# Nanobody variants against a class Ib ribonucleotide reductase glutaredoxin subunit

The target is the glutaredoxin subunit of class Ib ribonucleoside-diphosphate reductase from Paenibacillaceae.

Target sequence: MSIKVYWREHCSQCKSVIEYFEEKKLPVDTIDVTYDQDKFQEMLSLGGIATPLIVIGEHVIHSFDRQKLDRMLEGVH

Starting nanobody, numbered sequentially along the chain: QVQLQESGGGLVQPGGSLRLSCAASGRSSNIHAMGWFRQAPGKGREFVASIGIITGRTDYTDSVKGRFTISRDNAKNTMYLQMNNLKPEDTATYYCARRDRIRPDNSPEYYDHWGQGTQVTVSS

Co-folded model of the target and the binder:
């Protein structure tokens, strides 16, 4: 199961999301959309208009909610 | 493609200091951390220090804590390793490396891009 985080510079919630996944020690693709138009368009195609955008498998999460993420990842191992 | 270029190595006496630089060039949107590794002759590559690109979090191997400081200049896309109070056991080729993904530890197999290395020699 893949996990992706789309992030940009000057995004405080992006830092929180990355710290969360570092604590979990899970492999996560951290995709910088700050200056990469192709990756920004990829994010938009998933329905993400703002960073952070969290993609876990087929699920797209538009905001950082630690309790929600904890519940989603609980059954992934 | 991402390219990494180290500089700042040299010969120094014990107790001396050096500052290594790693300039990154090329394009990649997958970036999570940069780090320094070192390799002495006949040994494997050993983790020295890392810095998270997004978080700024640093990590050090025990033998360099308090003597080495990793830092990054985001505007110049350059990473540094300030090495103080150098000892003969710090003698090695130092490599900068870049990790594109969150990984459970700093094992060298998790680093995706490597520089060519710069020699640091600590000798009387």
């Amino acid at each position: 199961m893949s996990i992706k985080v789309y992030w940009r510079e000057h995004c405080s919630q992006c830092k929180s999301v990355i710290e969360y996944f570092e604590e979990k020690k899970l492999p996560v693709d951290t995709i910088d959309v700050t200056y990469d138009q192709d990756k920004f368009q990829e994010m938009l195609s998933l329905g993400g208009i703002a960073t952070p955008l969290i993609v876990i498998g087929e699920h797209v999460i538009h905001s950082f909610d630690r309790q929600k993420l904890d519940r989603m990842l609980e059954g992934v191992h | 493609q991402v390219q990494l270029q180290e500089s700042g190595g040299g010969l120094v006496q014990p107790g001396g200091s050096l500052r290594l630089s790693c300039a990154a060039s090329g394009r990649s949107s997958n970036i999570h951390a940069m780090g320094w590794f070192r390799q002495a002759p006949g040994k494997g590559r050993e983790f020295v220090a890392s810095i998270g690109i997004i978080t700024g979090r640093t990590d050090y191997t025990d033998s360099v804590k308090g003597r080495f400081t990793i830092s990054r200049d985001n505007a110049k896309n350059t990473m540094y390793l300030q090495m103080n109070n150098l000892k003969p056991e710090d003698t090695a080729t130092y490599y900068c490396a870049r990790r594109d993904r969150i990984r459970p530890d700093n094992s060298p197999e998790y680093y995706d891009h490597w520089g060519q290395g710069t020699q640091v020699t600590v000798s009387s």

All structures here are computed, and their implications for binding are predictions that no experiment has checked.

## CDR2 and CDR3 at the target's helix and strand

The first variant has aspartate in place of the nanobody's Thr55, which rests against target Ile18 and Glu19, and arginine in place of Asp100, which makes a backbone hydrogen bond with target Thr30. It ranks lower than the start and has no reliable pose. Aspartate may be repelled by the helix's glutamates, but either change could be responsible.

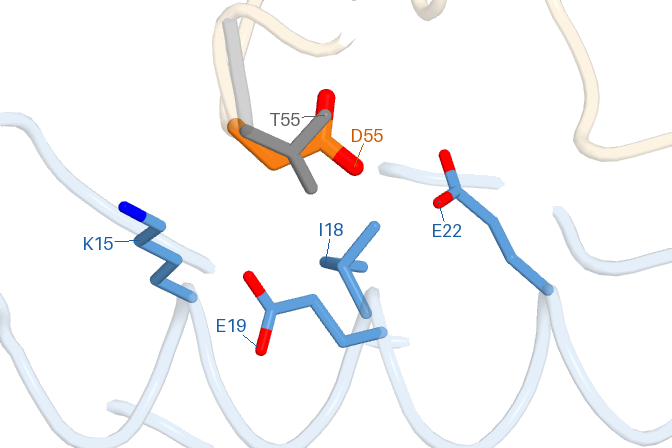
Aspartate in place of Thr55, laid onto the earlier pose near target Ile18, Glu19 and Glu22, with the old side chain gray, the new one orange and target residues blue. Only one of the repeated predictions is pictured each time, with dashes for its possible hydrogen bonds; the text counts only contacts that most of the models share.

Lysine in place of Thr55 alters the same contact with target Ile18 and Glu19. Computed binding goes down, and the placement is uncertain. Although its charge complements the glutamates, lysine may be too long here.

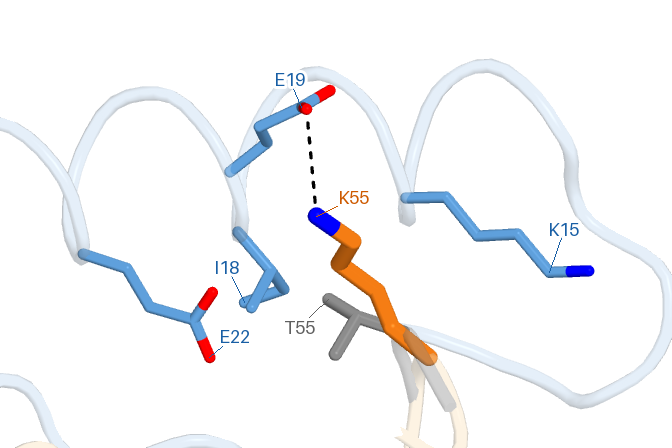
Lysine in place of Thr55, with target Lys15, Ile18, Glu19 and Glu22.

In CDR3, serine in place of Arg101 is paired with glutamine in place of Ile102. The arginine forms a salt bridge with target Asp29, while the isoleucine touches target Phe21, Glu22, Val28 and Thr30. The ranking is essentially unchanged, so the start is retained. Ser101 hydrogen-bonds to Asp29, and Gln102 keeps the Glu22 and Val28 contacts, including a backbone hydrogen bond to Val28, which may make up for what is lost.

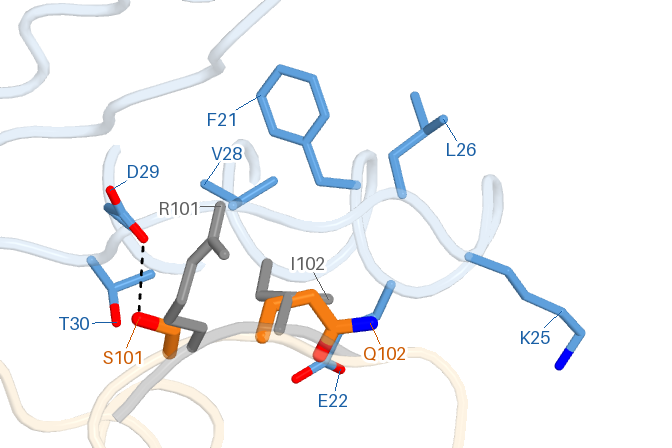
Serine in place of Arg101 and glutamine in place of Ile102, with target Phe21, Glu22, Val28, Asp29 and Thr30.

Another variant carries serine in place of Thr55, beside target Ile18 and Glu19, and serine in place of Pro104, which grazes target Lys25. It ranks higher, and both changes are carried forward. Ser55 hydrogen-bonds to target Glu22, while Ser104 still only grazes Lys25. Nanobody Arg57 loses its salt bridge to Glu22, and nanobody Ile54 trades target Thr30 for Lys15. A small hydroxyl side chain may suit the helix, though this variant cannot separate the two changes.

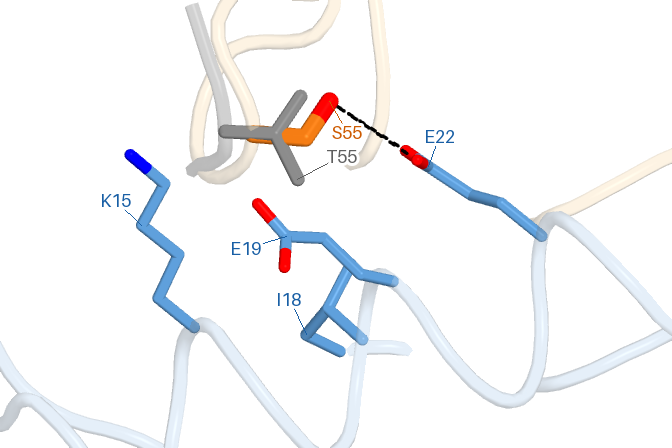
Serine in place of Thr55, with target Lys15, Ile18, Glu19 and Glu22.

## CDR1 and CDR3 along the strand and neighbouring loop

Asparagine in place of Arg99 changes a CDR3 residue with no persistent target contact. The result is a predicted loss against the best design so far. Asparagine makes no lasting contact either, so the contacts offer no explanation.

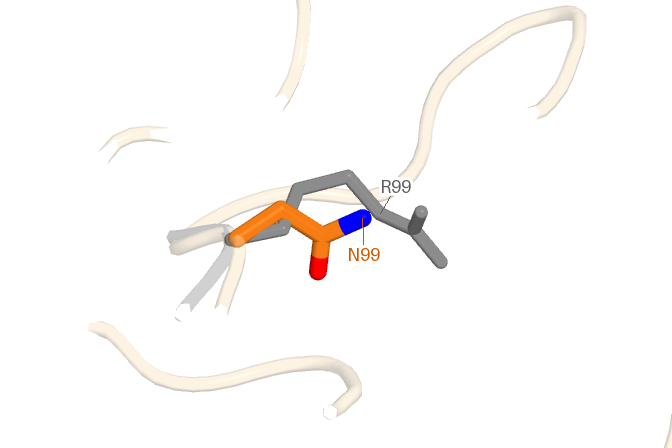
Asparagine in place of Arg99, with no target residue close enough to draw.

In CDR1, serine in place of Asn30 replaces a side chain that hydrogen-bonds to the backbone of target Thr30. The modelled interaction gets stronger, and this becomes the best design so far. Ser30 only brushes that threonine, so no new contact accounts for the gain. The smaller residue may sit more easily beside the strand.

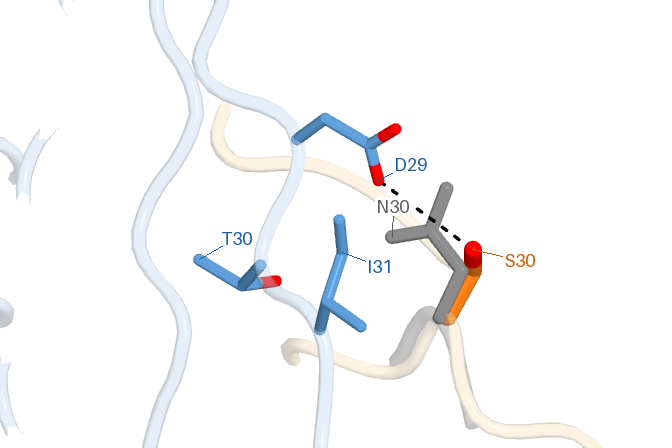
Serine in place of nanobody Asn30, with target Asp29, Thr30 and Ile31.

Serine in place of Arg103 shortens a residue that lightly touches target Lys25, Leu26 and Pro27. Computed binding falls sharply, with no dependable pose. Such faint contacts do not explain this, but arginine may support CDR3's shape or complement the acidic surface nearby.

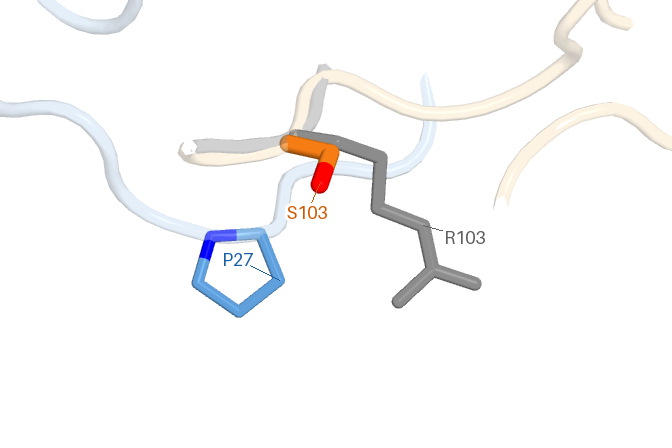
Serine in place of Arg103, with target Pro27.

The next variant combines serine in place of nanobody Ile31 with leucine in place of Ile102. Ile31 lies against target Trp7 and pairs through its backbone with target Thr30, while Ile102 covers the patch around Phe21 and Val28. It ranks far lower and cannot be placed with confidence. Reduced nonpolar contact at 31 or altered branching at 102 could be the cause.

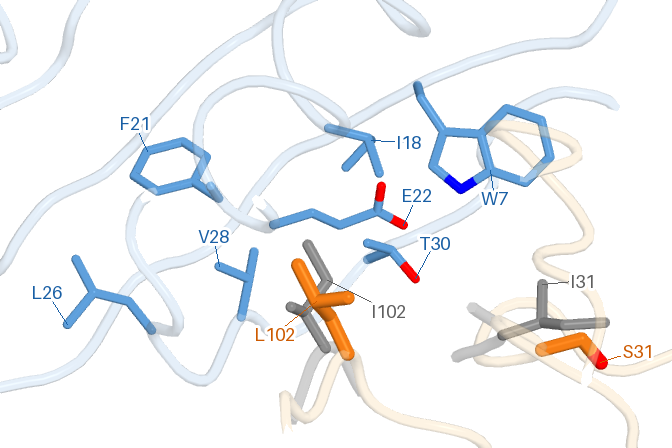
Serine in place of Ile31 and leucine in place of Ile102, with target Trp7, Phe21, Val28 and Thr30.

Threonine in place of nanobody Ser30, at the margin of target Thr30, comes with glutamine in place of Ile102, on the Phe21 and Val28 patch. The predicted loss is large and the pose unresolved. Glutamine was tolerated earlier, which casts suspicion on the threonine, but the surrounding sequence also differs, including at 101.

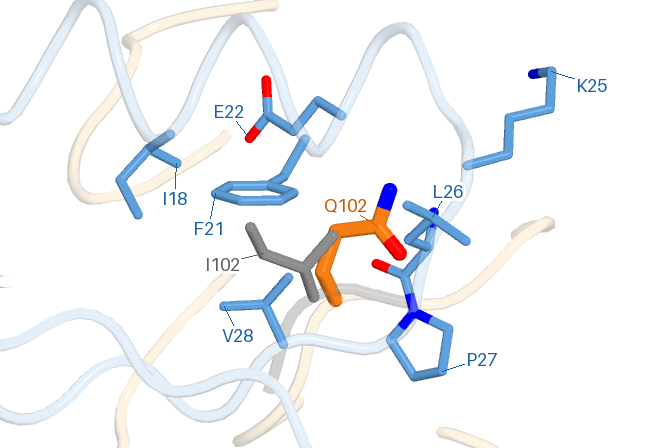
Glutamine in place of Ile102, with target Ile18, Phe21, Glu22 and Val28.

Glycine in place of His32 removes a CDR1 side chain that lies against target Glu22 and hydrogen-bonds to it. The modelled interaction gets much weaker, and no trustworthy pose emerges. Glycine probably leaves a gap beside the glutamate and may also loosen the loop.

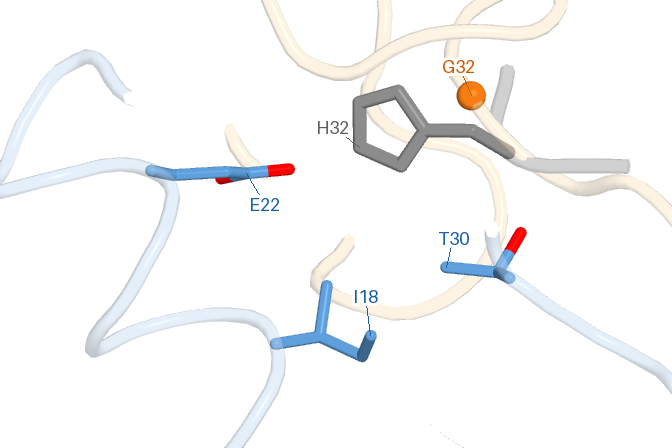
Glycine in place of His32, with target Ile18, Glu22 and Thr30.

Lysine in place of nanobody Ile31, which meets target Trp7 and Thr30, is tried with asparagine in place of Ser104, near target Lys25. This variant ranks far lower. Yet Lys31 keeps those contacts and adds a salt bridge to target Asp32, nanobody Arg27 gains one to target Asp36, and Asn104 still brushes Lys25. The contacts explain neither the loss nor which change causes it.

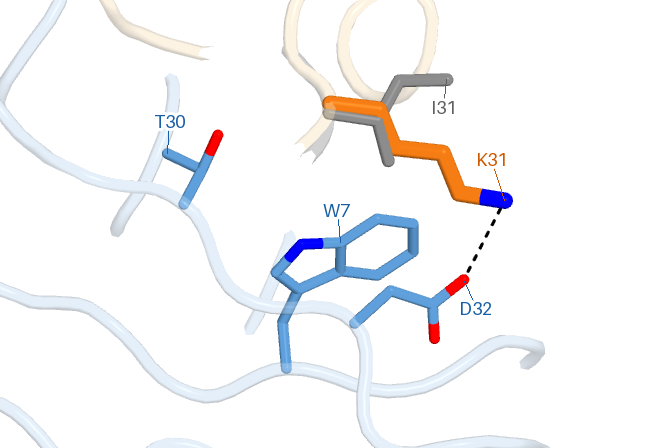
Lysine in place of Ile31, with target Trp7, Thr30 and Asp32.

Glycine in place of Ser104 removes a side chain that only skims target Lys25. Computed binding goes down steeply, and the pose becomes uncertain. With so little contact at stake, extra flexibility in CDR3 is a plausible cause.

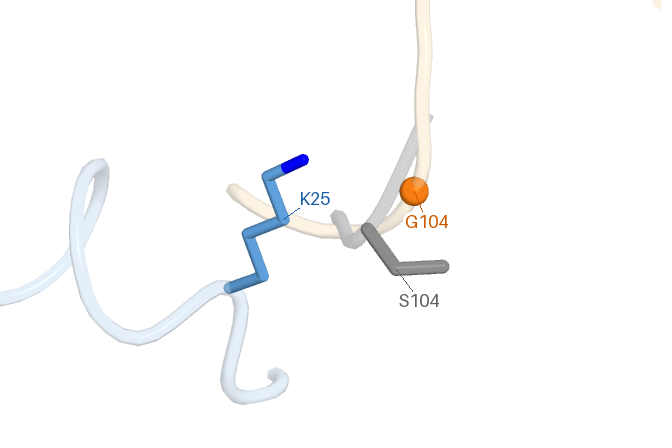
Glycine in place of Ser104, with target Lys25.

## The helix face and the Lys25 edge

Valine in place of Ile54 trims a CDR2 side chain nestled against target Trp7, Lys15 and Ile18. This brings a predicted gain, and valine is carried forward. It touches the same residues, suggesting that a shorter branched side chain fits this largely nonpolar site with less crowding.

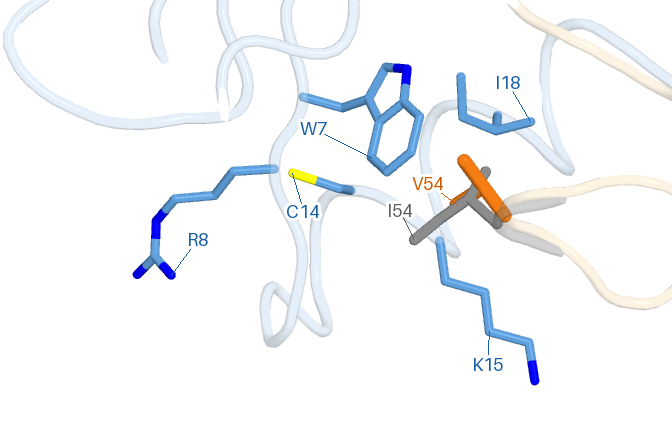
Valine in place of Ile54, with target Trp7, Lys15 and Ile18.

Proline in place of Ser104 restores the starting residue where serine skims target Lys25. The variant ranks lower, with the same faint contact. This isolates a benefit of serine, which may have contributed to the earlier paired gain. Since glycine also loses, CDR3 may need a conformation that neither rigid proline nor flexible glycine favors.

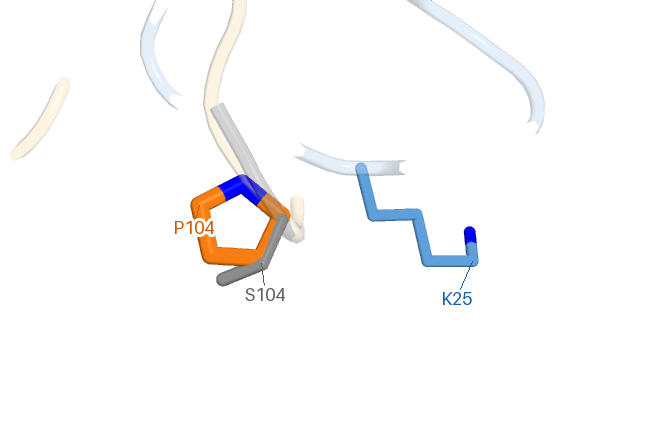
Proline in place of Ser104, with target Lys25.

Glutamine in place of Ser55 lengthens a residue that hydrogen-bonds to target Glu22. A large predicted loss follows. Gln55 keeps that bond and reaches target Lys15 and Glu19. In CDR1, Ser30 gains a hydrogen bond to the backbone of target Thr30, while Ser29 loses one to that of target Asp32. As with lysine, a long side chain here may disturb how the nanobody sits.

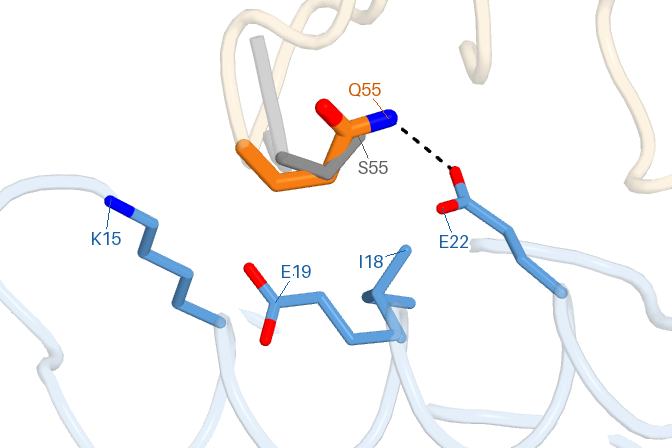
Glutamine in place of Ser55, with target Lys15, Ile18, Glu19 and Glu22.

Tryptophan in place of Ile102 puts a large ring where isoleucine meets target Phe21, Glu22, Val28 and Thr30. The modelled interaction is far weaker, with no credible placement. The ring is probably too bulky to allow the backbone pairing with Val28.

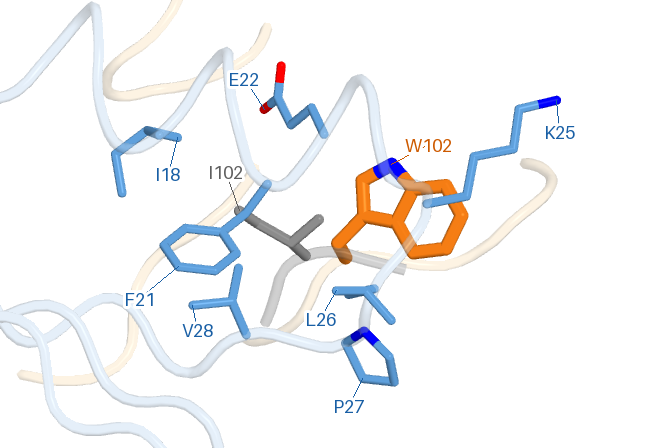
Tryptophan in place of Ile102, with target Phe21, Glu22, Leu26 and Val28.

Proline in place of Ser104, near target Lys25, is combined with asparagine in place of nanobody Tyr110, which has no sustained target contact. Computed binding goes down. Neither position changes its contacts, and because proline alone already ranks lower, the effect of Asn110 is unclear.

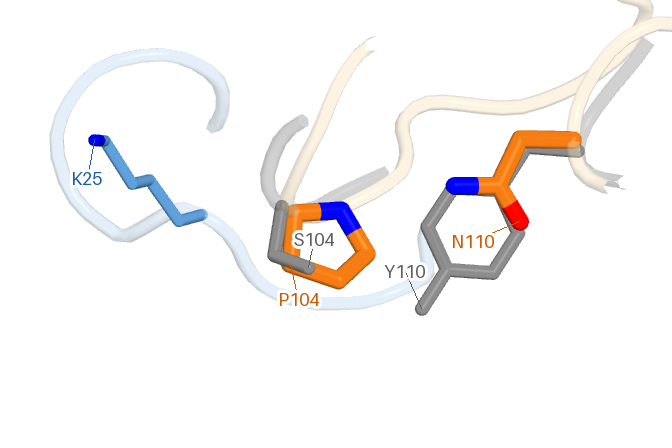
Proline in place of Ser104 and asparagine in place of Tyr110, with target Lys25.

## What the target wants from a binder

The best design overall has serine in place of Asn30, Thr55 and Pro104, and valine in place of Ile54. It ranks far higher than the start, and its interface is predicted with confidence.

Final sequence: QVQLQESGGGLVQPGGSLRLSCAASGRSSSIHAMGWFRQAPGKGREFVASIGIVSGRTDYTDSVKGRFTISRDNAKNTMYLQMNNLKPEDTATYYCARRDRIRSDNSPEYYDHWGQGTQVTVSS

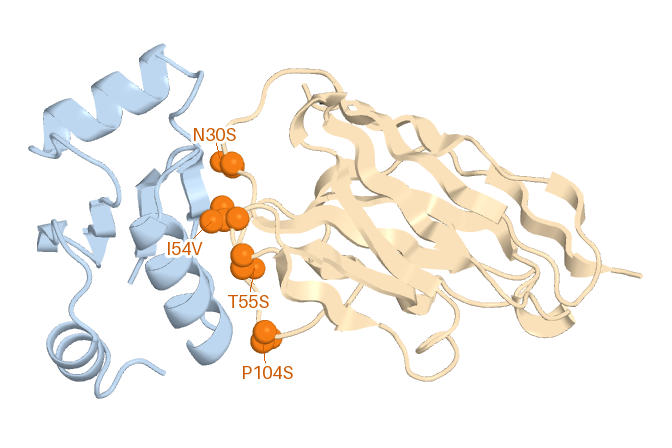
The final complex, with the target pale blue, the nanobody pale orange and side chains that differ from the start as orange spheres.

The predictions favor backbone hydrogen bonds along the target's exposed strand and adjoining loop: nanobody Ser29 with target Asp32, Ile31 and Asp100 with target Thr30, and Ile102 with target Val28. Ser29 also bonds to target Asp36. Arg101 pairs with target Asp29, although serine at 101 with glutamine at 102 ranks similarly in the starting background.

Against the helix, the predictions favor compact side chains: valine at 54 for target Trp7, Lys15 and Ile18, with His32 and a small Ser55 hydrogen-bonding to target Glu22. A medium-sized residue such as isoleucine at 102 suits the Phe21 and Val28 patch. At the margins, nanobody Ser30, Arg99, Arg103 and Ser104 are preferred despite little or no contact.

The changes to avoid are long side chains at 55, tryptophan at 102, glycine at 32 or 104, and proline at 104. Extra salt bridges or a wider footprint do not by themselves ensure stronger predicted binding.